The starting design is a nanobody that sits against the DUF7716 domain-containing protein of Paracoccus siganidrum, using its three CDR loops and part of its framework. All structures and binding outcomes described here are computed, not measured.

Target sequence: MMTLRKALDQFEDLTWSDAIFIDRRQPINMDTVCLIHDPDDVEDEKVDLPDVAIELGFDYLMDVQSLQSICLNMREQMPDAKVEDIFRAFLFYLKNDAFIVIQ

Starting nanobody: QVQLQESGGGLVQAGGSLRLSCTYSGQDISGNPVGWFRQAPGKERETVATILLRYGFTQYADAVKGRFTISRDNAKDTVYLEMNSLKPEDTAVYYCASIEPGRRGRRTYNWGQGTQVTVSS

Folding the sequences together gives this model.
Amino acid sequence: MMTLRKALDQFEDLTWSDAIFIDRRQPINMDTVCLIHDPDDVEDEKVDLPDVAIELGFDYLMDVQSLQSICLNMREQMPDAKVEDIFRAFLFYLKNDAFIVIQ
Amino acid sequence: QVQLQESGGGLVQAGGSLRLSCTYSGQDISGNPVGWFRQAPGKERETVATILLRYGFTQYADAVKGRFTISRDNAKDTVYLEMNSLKPEDTAVYYCASIEPGRRGRRTYNWGQGTQVTVSS
């Protein structure tokens, strides 16, 4: 597991086929703890969550490829984007189901 | 409905090179990742390389890093796999696929028909 800050900062190192799970009962910030795990690693296909996510009380947030696309989109618009800028793009995406647009 | 077609497979000696092509048509998949996968007899299909078509962002399996290169030509709706320093263990049927996001990160693959690559010793 890692913080959201680390996941956004090191997004290129994340495995494309994984998904991100978080405790949806807590506010989302850069210190949010992320479980990054194979979403197909489920005991019962009807439960639709890995056992480790269930044990932690974590729920699905997004797939890694979507996170990577958010980060890449932001860097395309702002080549010197810092992790704080990428976090802003990430929050925008969660709220609006769309990529942020910067002038 | 997206259609994918691989070409460029064949027989090559160890140490040789081969370039596979995957041409896609029928739907706009520019927002989707595309991958090359392979399946040797008696083994499960495994990921070789993936690319995010819009961004050109690539990822490779450890076994092919430094030897294989995935690339795209979005104007020609084509993804390539350049395979260098081929080894007998690279022998497999190679498939391209577009990868659609599914519910809760579960993916749907649109597979091509596959192309045989055989690397002789």
């Amino acid at each position: 597991m890692m913080t959201l800050r680390k996941a956004l900062d090191q997004f290129e190192d994340l495995t494309w086929s994984d998904a991100i799970f978080i405790d949806r009962r807590q506010p989302i910030n850069m210190d949010t703890v992320c479980l990054i795990h194979d979403p197909d690693d489920v005991e019962d296909e009807k439960v639709d969550l890995p056992d480790v996510a269930i044990e932690l009380g974590f729920d699905y947030l997004m797939d890694v490829q979507s996170l990577q696309s958010i980060c890449l989109n932001m860097r395309e618009q702002m080549p010197d984007a810092k992790v704080e800028d990428i976090f802003r793009a990430f929050l925008f995406y969660l709220k609006n189901d769309a990529f942020i647009v910067i002038q | 409905q997206v259609q994918l077609q691989e070409s460029g497979g064949g027989l090559v000696q160890a140490g040789g090179s081969l370039r596979l092509s995957c041409t896609y048509s029928g739907q706009d998949i520019s927002g989707n990742p595309v991958g090359w996968f392979r399946q040797a007899p008696g083994k499960e299909r495994e990921t070789v390389a993936t690319i995010l078509l819009r961004y050109g962002f690539t990822q490779y399996a450890d076994a092919v890093k430094g030897r294989f290169t995935i690339s795209r030509d979005n104007a020609k709706d084509t993804v390539y796999l350049e395979m260098n320093s081929l080894k007998p263990e690279d022998t497999a049927v190679y498939y391209c696929a577009s990868i659609e996001p599914g519910r809760r990160g579960r993916r749907t693959y649109n597979w091509g028909q596959g192309t045989q690559v055989t690397v002789s010793s």

Residues are numbered sequentially along each chain. Target W16 is surrounded by binder F37 and T47 from the framework, T50 from CDR2, and I99 and Y109 from CDR3. CDR1 residue P33 rests on target Q65, while CDR2 residues Y55 and F57 cover a helical surface around target L72. The CDR3 arginines R103, R104, R106 and R107 form salt bridges to an acidic patch comprising target D40, D48 and D59.

Round 1 swaps Q to I at binder position 59, in CDR2, and is predicted to be strongly damaging. The glutamine hydrogen-bonds to target Q68, which an isoleucine side chain cannot do. The variant has no reliable placement on the target, so the lost bond is only a possible cause.

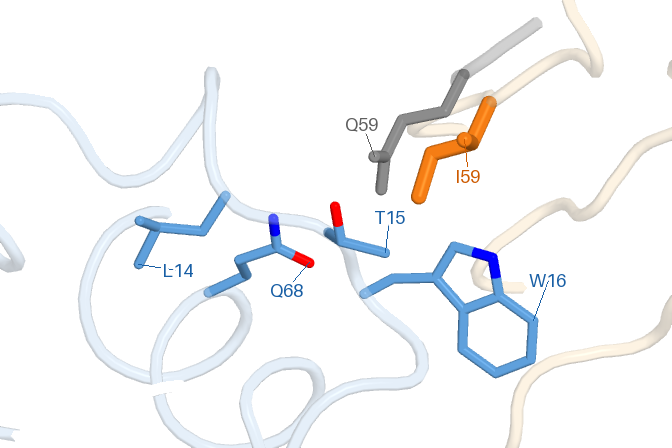
Q to I at position 59, with the old side chain in gray, the new one in orange, and target L14, T15, W16 and Q68 in blue. Here and below, any dashes link polar atoms that lie close in one sampled model; some don't hold up in repeat predictions, and the text doesn't count them.

In round 2, L to G at CDR2 position 52 is predicted to be severely damaging. The leucine only grazes target Q65, S69 and L72, yet no dependable pose emerges without it. Such light contacts do not explain the loss, though glycine may loosen the loop.

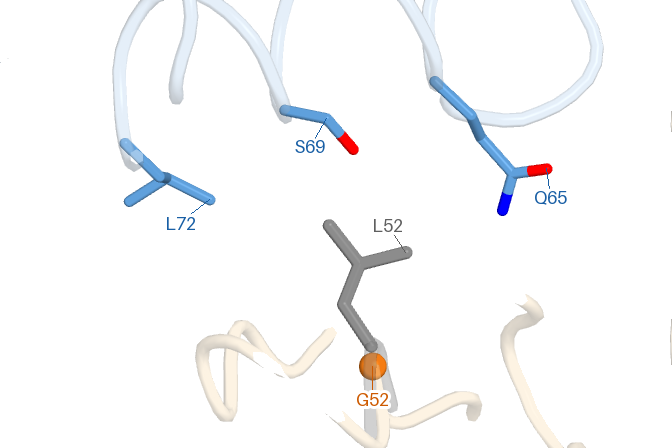
L to G at position 52, overlaid on the earlier pose beside target Q65, S69 and L72.

Round 3 combines G to N at position 102 with R to H at position 106, both in CDR3, and the pair is predicted to be advantageous. Position 102 has no lasting target contact before or after. Where R106 forms salt bridges with target D40 and D48, histidine hydrogen-bonds to both and lies against target P39 and D48. Binder R104 also trades its packing on target D48 for a hydrogen bond to that residue's backbone. The compact ring may fit this acidic surface more closely, but neither swap is tested alone. Both enter the working design.

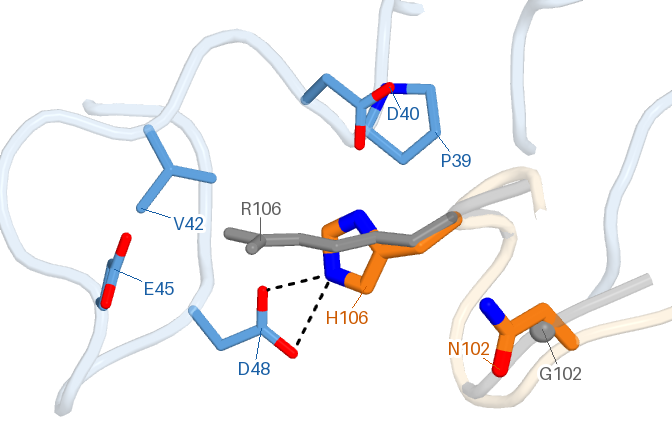
R to H at position 106 and G to N at position 102, with target P39, D40 and D48.

Round 4, Q to R at position 59, is predicted to be highly damaging. In the working design this glutamine now leans on target W16, and the arginine variant cannot be placed with confidence. A longer, charged side chain may be hard to accommodate beside the tryptophan.

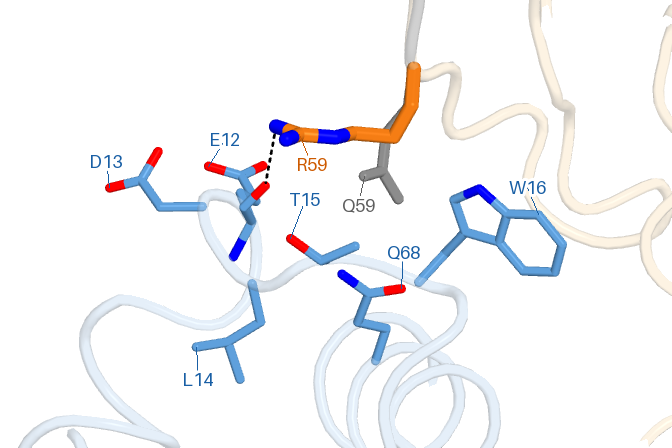
Q to R at position 59, with target E12, D13, W16 and Q68.

Y to L at CDR2 position 55, in round 5, is predicted to be strongly damaging. The tyrosine spreads across target S69, L72, N73 and E76, whereas the leucine variant finds no convincing pose. Leucine is hydrophobic but lacks the broad ring and hydroxyl that probably suit this partly polar helix.

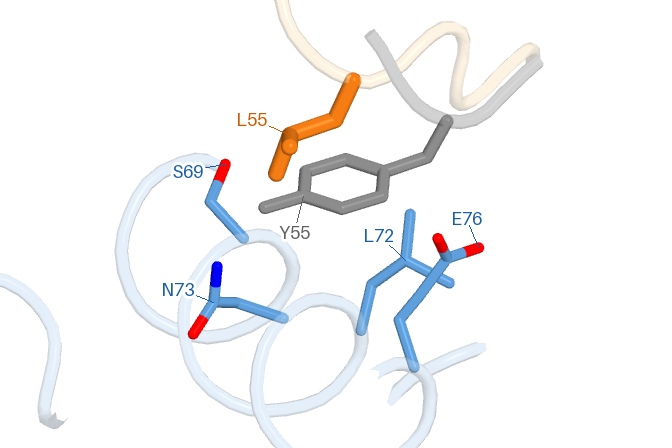
Y to L at position 55, with target S69, L72, N73 and E76.

Round 6 changes I to Q at CDR3 position 99 and is predicted to be very damaging. Isoleucine presses against target W16, while glutamine only brushes W16, D63 and Q65. Binder N102 and R107 gain contacts, but R104, G105 and H106 lose hydrogen bonds to target D48 and Y60. A polar side chain here appears to weaken the tryptophan's enclosure and shift the loop.

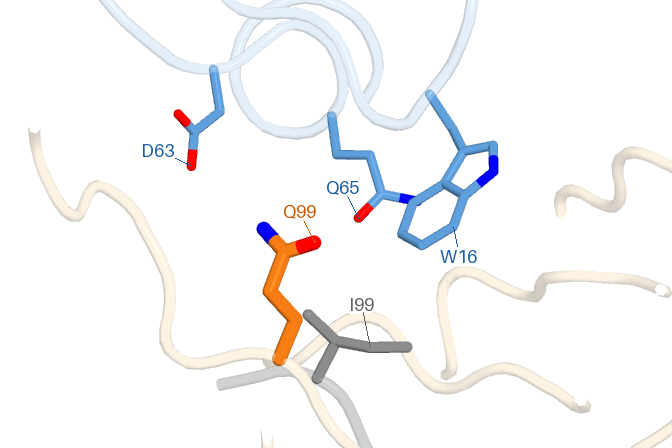
I to Q at position 99, with target W16, D63 and Q65.

In round 7, F to V at CDR2 position 57 is predicted to be severely damaging. Phenylalanine touches both E12 and L72 of the target, but valine keeps only L72, presumably because it is too short to span the two. Binder R104 also loses its bond to the backbone of target D48.

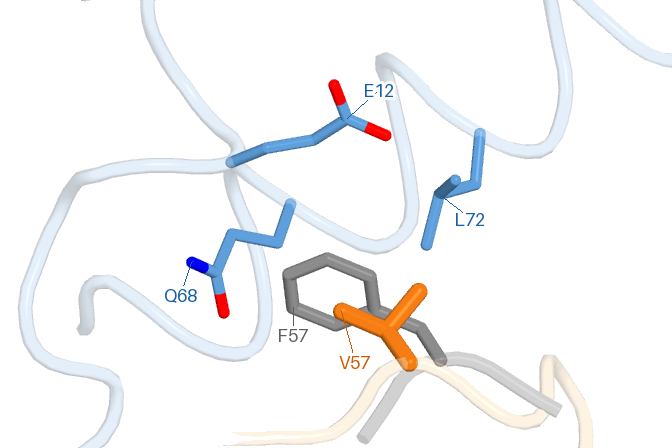
F to V at position 57, with target E12, Q68 and L72.

Round 8 pairs G to N at position 105 with R to Y at position 107, a CDR3 change predicted to be highly damaging. The G105 backbone hydrogen-bonds to target Y60. R107 lies along target W16 and S17, bonds to the S17 backbone, and forms salt bridges with target D38 and D40. The variant has no trustworthy pose, which could reflect the lost charge, the lost flexibility of glycine, or both.

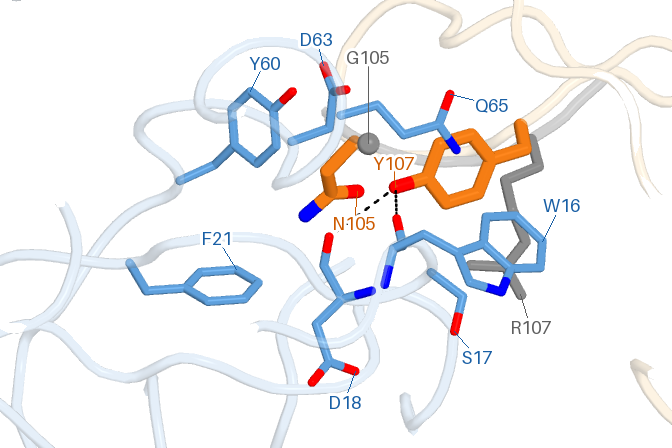
R to Y at position 107 and G to N at position 105, with target W16, S17 and Y60.

F to T at position 57, in round 9, is predicted to be strongly damaging. In place of the ring's packing against target E12 and L72, threonine makes only glancing contact with L72. Binder H106 gains packing on target D40, while binder R104 loses its bond to the target D48 backbone. As with valine, a small branched side chain seems to leave this surface uncovered.

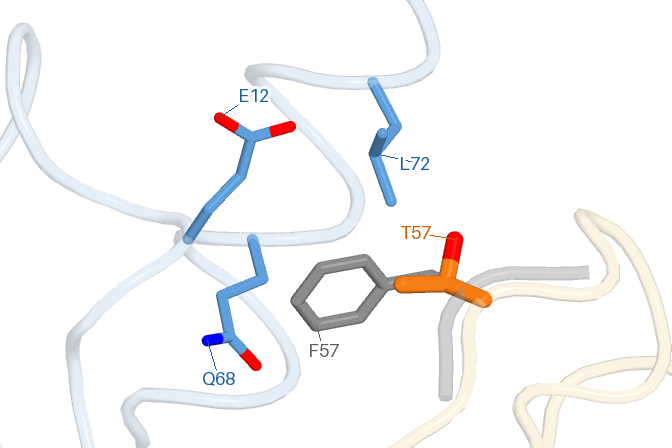
F to T at position 57, with target E12, Q68 and L72.

Round 10 swaps R to N at position 54 and I to L at position 99, and is predicted to be damaging. Neither residue at CDR2 position 54 holds a steady contact here, and leucine still meets target W16. Binder N102 gains hydrogen bonds to target D63 and S66, while binder R104, G105 and H106 lose theirs to target D48 and Y60. The same bonds disappear in round 6, suggesting that the shape of residue 99 helps position CDR3, although the two swaps are not separated.

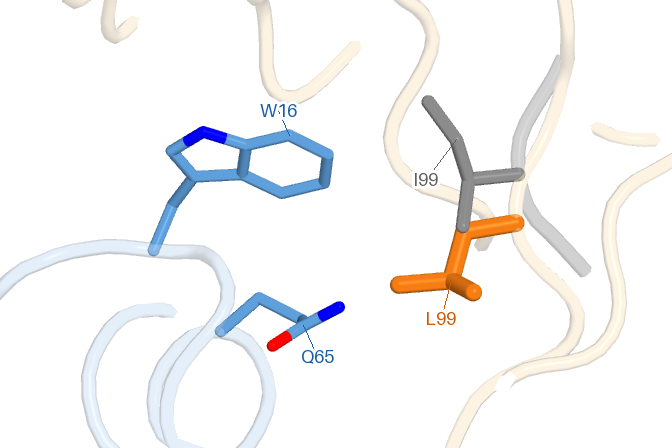
I to L at position 99, with target W16 and Q65.

In round 11, L to S at position 52 together with R to Q at position 104 is predicted to be severely damaging. L52 only skims target S69 and L72. R104 forms salt bridges with target D48 and D59, bonds to the D48 backbone, and rests on target Y60. No reliable pose remains. The lost charge is a plausible cause, but round 2 suggests that removing the leucine could also be responsible.

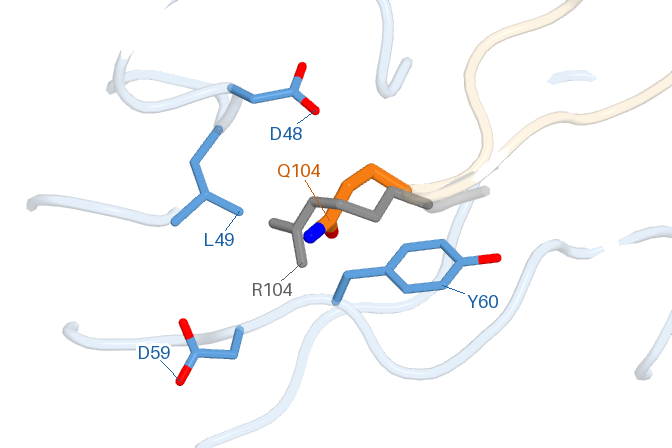
R to Q at position 104, with target D48, L49, D59 and Y60.

Round 12 brings T to V at position 50 and G to D at position 105, which together are predicted to be very damaging. Valine keeps the threonine's contact with target W16. The glycine's backbone bond to target Y60 gives way to a faint contact between aspartate and target D48. Binder N102 and R103 find new partners, but R104 loses its salt bridge and hydrogen bond to target D48, and binder H106 no longer packs there. Repulsion between the added carboxylate and the acidic patch may contribute.

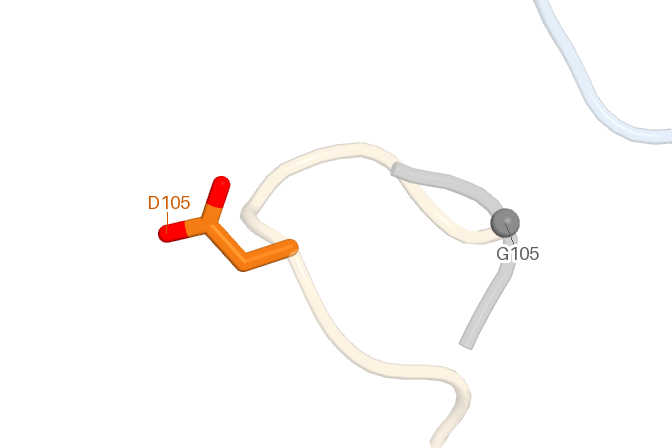
G to D at position 105, with the earlier binder overlaid on the new pose.

Q to P at position 59, in round 13, is predicted to be highly damaging. The glutamine contacts target W16, while the proline variant has no dependable placement. Proline removes a backbone hydrogen-bond donor and restricts the chain, so it may distort this end of CDR2.

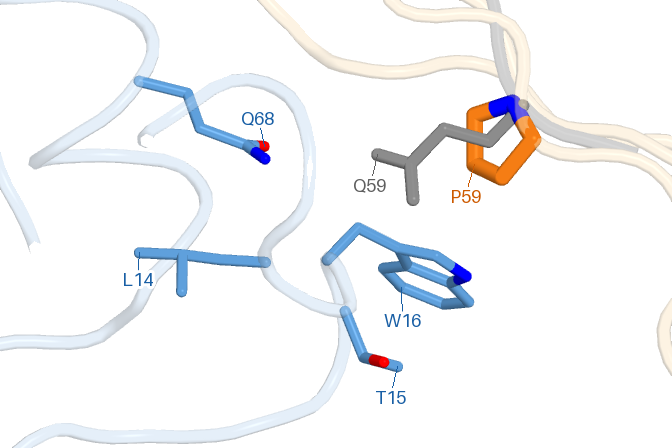
Q to P at position 59, overlaid on the earlier pose beside target L14, T15, W16 and Q68.

Round 14 couples I to V at position 99 with R to D at position 107 and is predicted to be strongly damaging. Valine still touches target W16. Aspartate, however, replaces the arginine's contacts with target W16, S17, D38 and D40 with a hydrogen bond to target Q65, and binder R104 comes off target Y60. Charge reversal is a likely explanation, though its effect is not isolated.

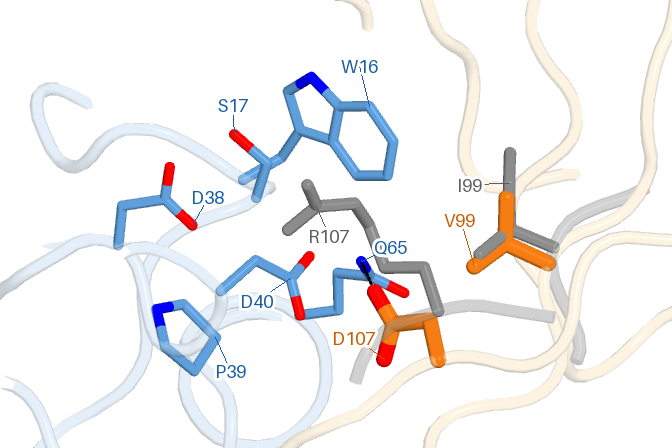
R to D at position 107 and I to V at position 99, with target W16, S17, D38, D40 and Q65.

Round 15 repeats I in place of Q at position 59, now in the working design from round 3, and is again predicted to be severely damaging. The glutamine lies against target W16, and the variant cannot be placed reliably. Greater hydrophobicity does not appear to make up for glutamine's shape and polar tip.

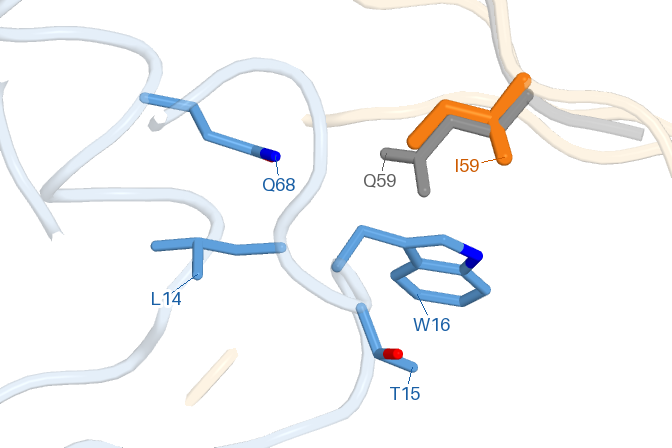
Q to I at position 59, with target L14, T15, W16 and Q68.

In round 16, T to A at CDR2 position 58 is predicted to be advantageous. Neither residue has a persistent contact with the target, so the contacts do not explain the gain. An indirect effect on the neighboring binder residues F57 and Q59 is possible. The swap joins the working design.

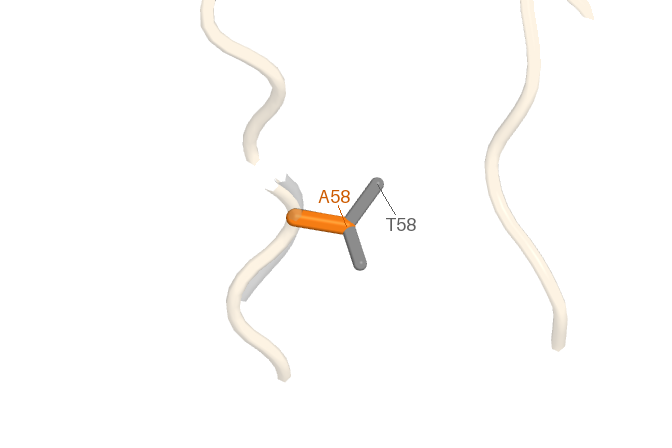
T to A at binder position 58.

Round 17, P to V at CDR3 position 101, is predicted to be advantageous. Both residues sit against target D63, while binder R104 and H106 give up their packing on target Y60 and P39, respectively. No new contact accounts for the gain, but removing proline's constraint may let the loop settle more comfortably. The valine is carried forward.

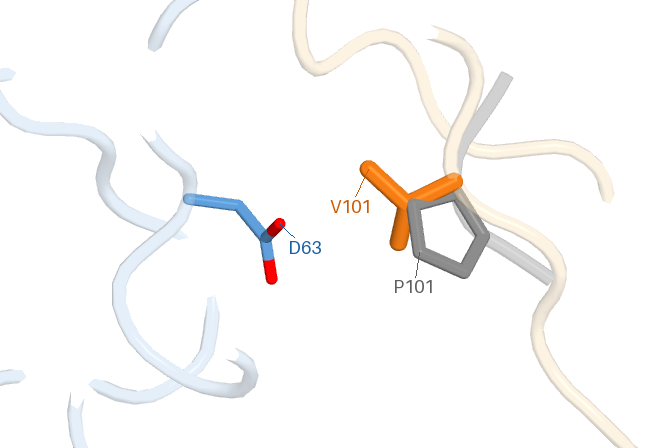
P to V at position 101, with target D63.

Y to D at position 55, in round 18, is predicted to be strongly damaging. Tyrosine covers target S69, L72, N73 and E76 and hydrogen-bonds to N73, whereas aspartate reaches only L72. As with leucine, lost coverage probably matters, and a negative charge near target E76 may add to the cost.

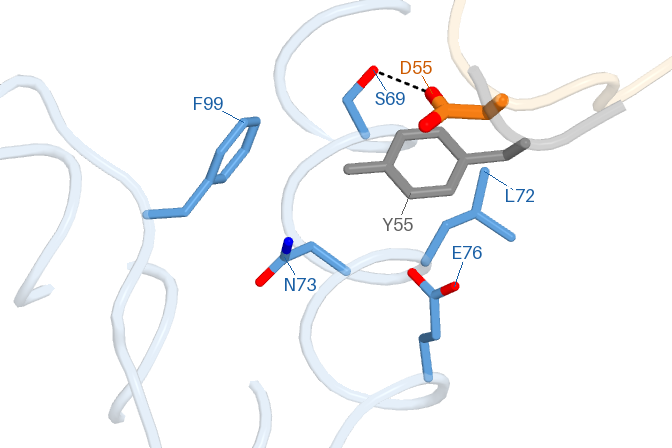
Y to D at position 55, with target S69, L72, N73 and E76.

The best design is the working design from round 17, which is predicted to be far better than the start. It carries T to A at position 58, P to V at position 101, G to N at position 102 and R to H at position 106, and its interface is modelled with confidence.

Final nanobody: QVQLQESGGGLVQAGGSLRLSCTYSGQDISGNPVGWFRQAPGKERETVATILLRYGFAQYADAVKGRFTISRDNAKDTVYLEMNSLKPEDTAVYYCASIEVNRRGHRTYNWGQGTQVTVSS

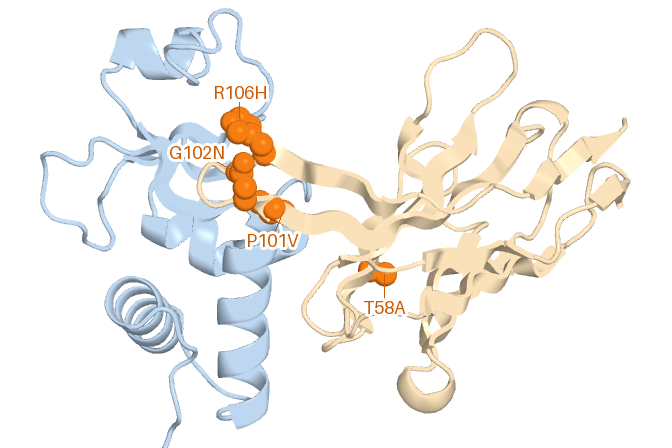
The whole final complex, with the target in pale blue, the binder in pale orange, and side chains that differ from the start as orange spheres.

Against this target, the predictions favor a binder that encloses target W16, covers the helical surface around target L72, and complements the acidic patch. The tryptophan is held by binder F37, T47, T50, Q59, I99, R107 and Y109. Glutamine is preferred at position 59 over isoleucine, arginine and proline, and nonpolar isoleucine at 99 over glutamine. The helical surface calls for large aromatic side chains, tyrosine at binder position 55 and phenylalanine at 57, with leucine retained at 52.

Facing target D38, D40, D48 and D59, the predictions favor arginines at binder positions 104 and 107, glycine at 105, and a hydrogen-bonding histidine at 106, introduced alongside asparagine at 102. Alanine at 58 and valine at 101 also help, possibly through loop shape. The changes to avoid are shrinking the CDR2 aromatics, replacing Q59 or L52, and combinations that remove R104 or R107 or bring acidic side chains into this stretch of CDR3.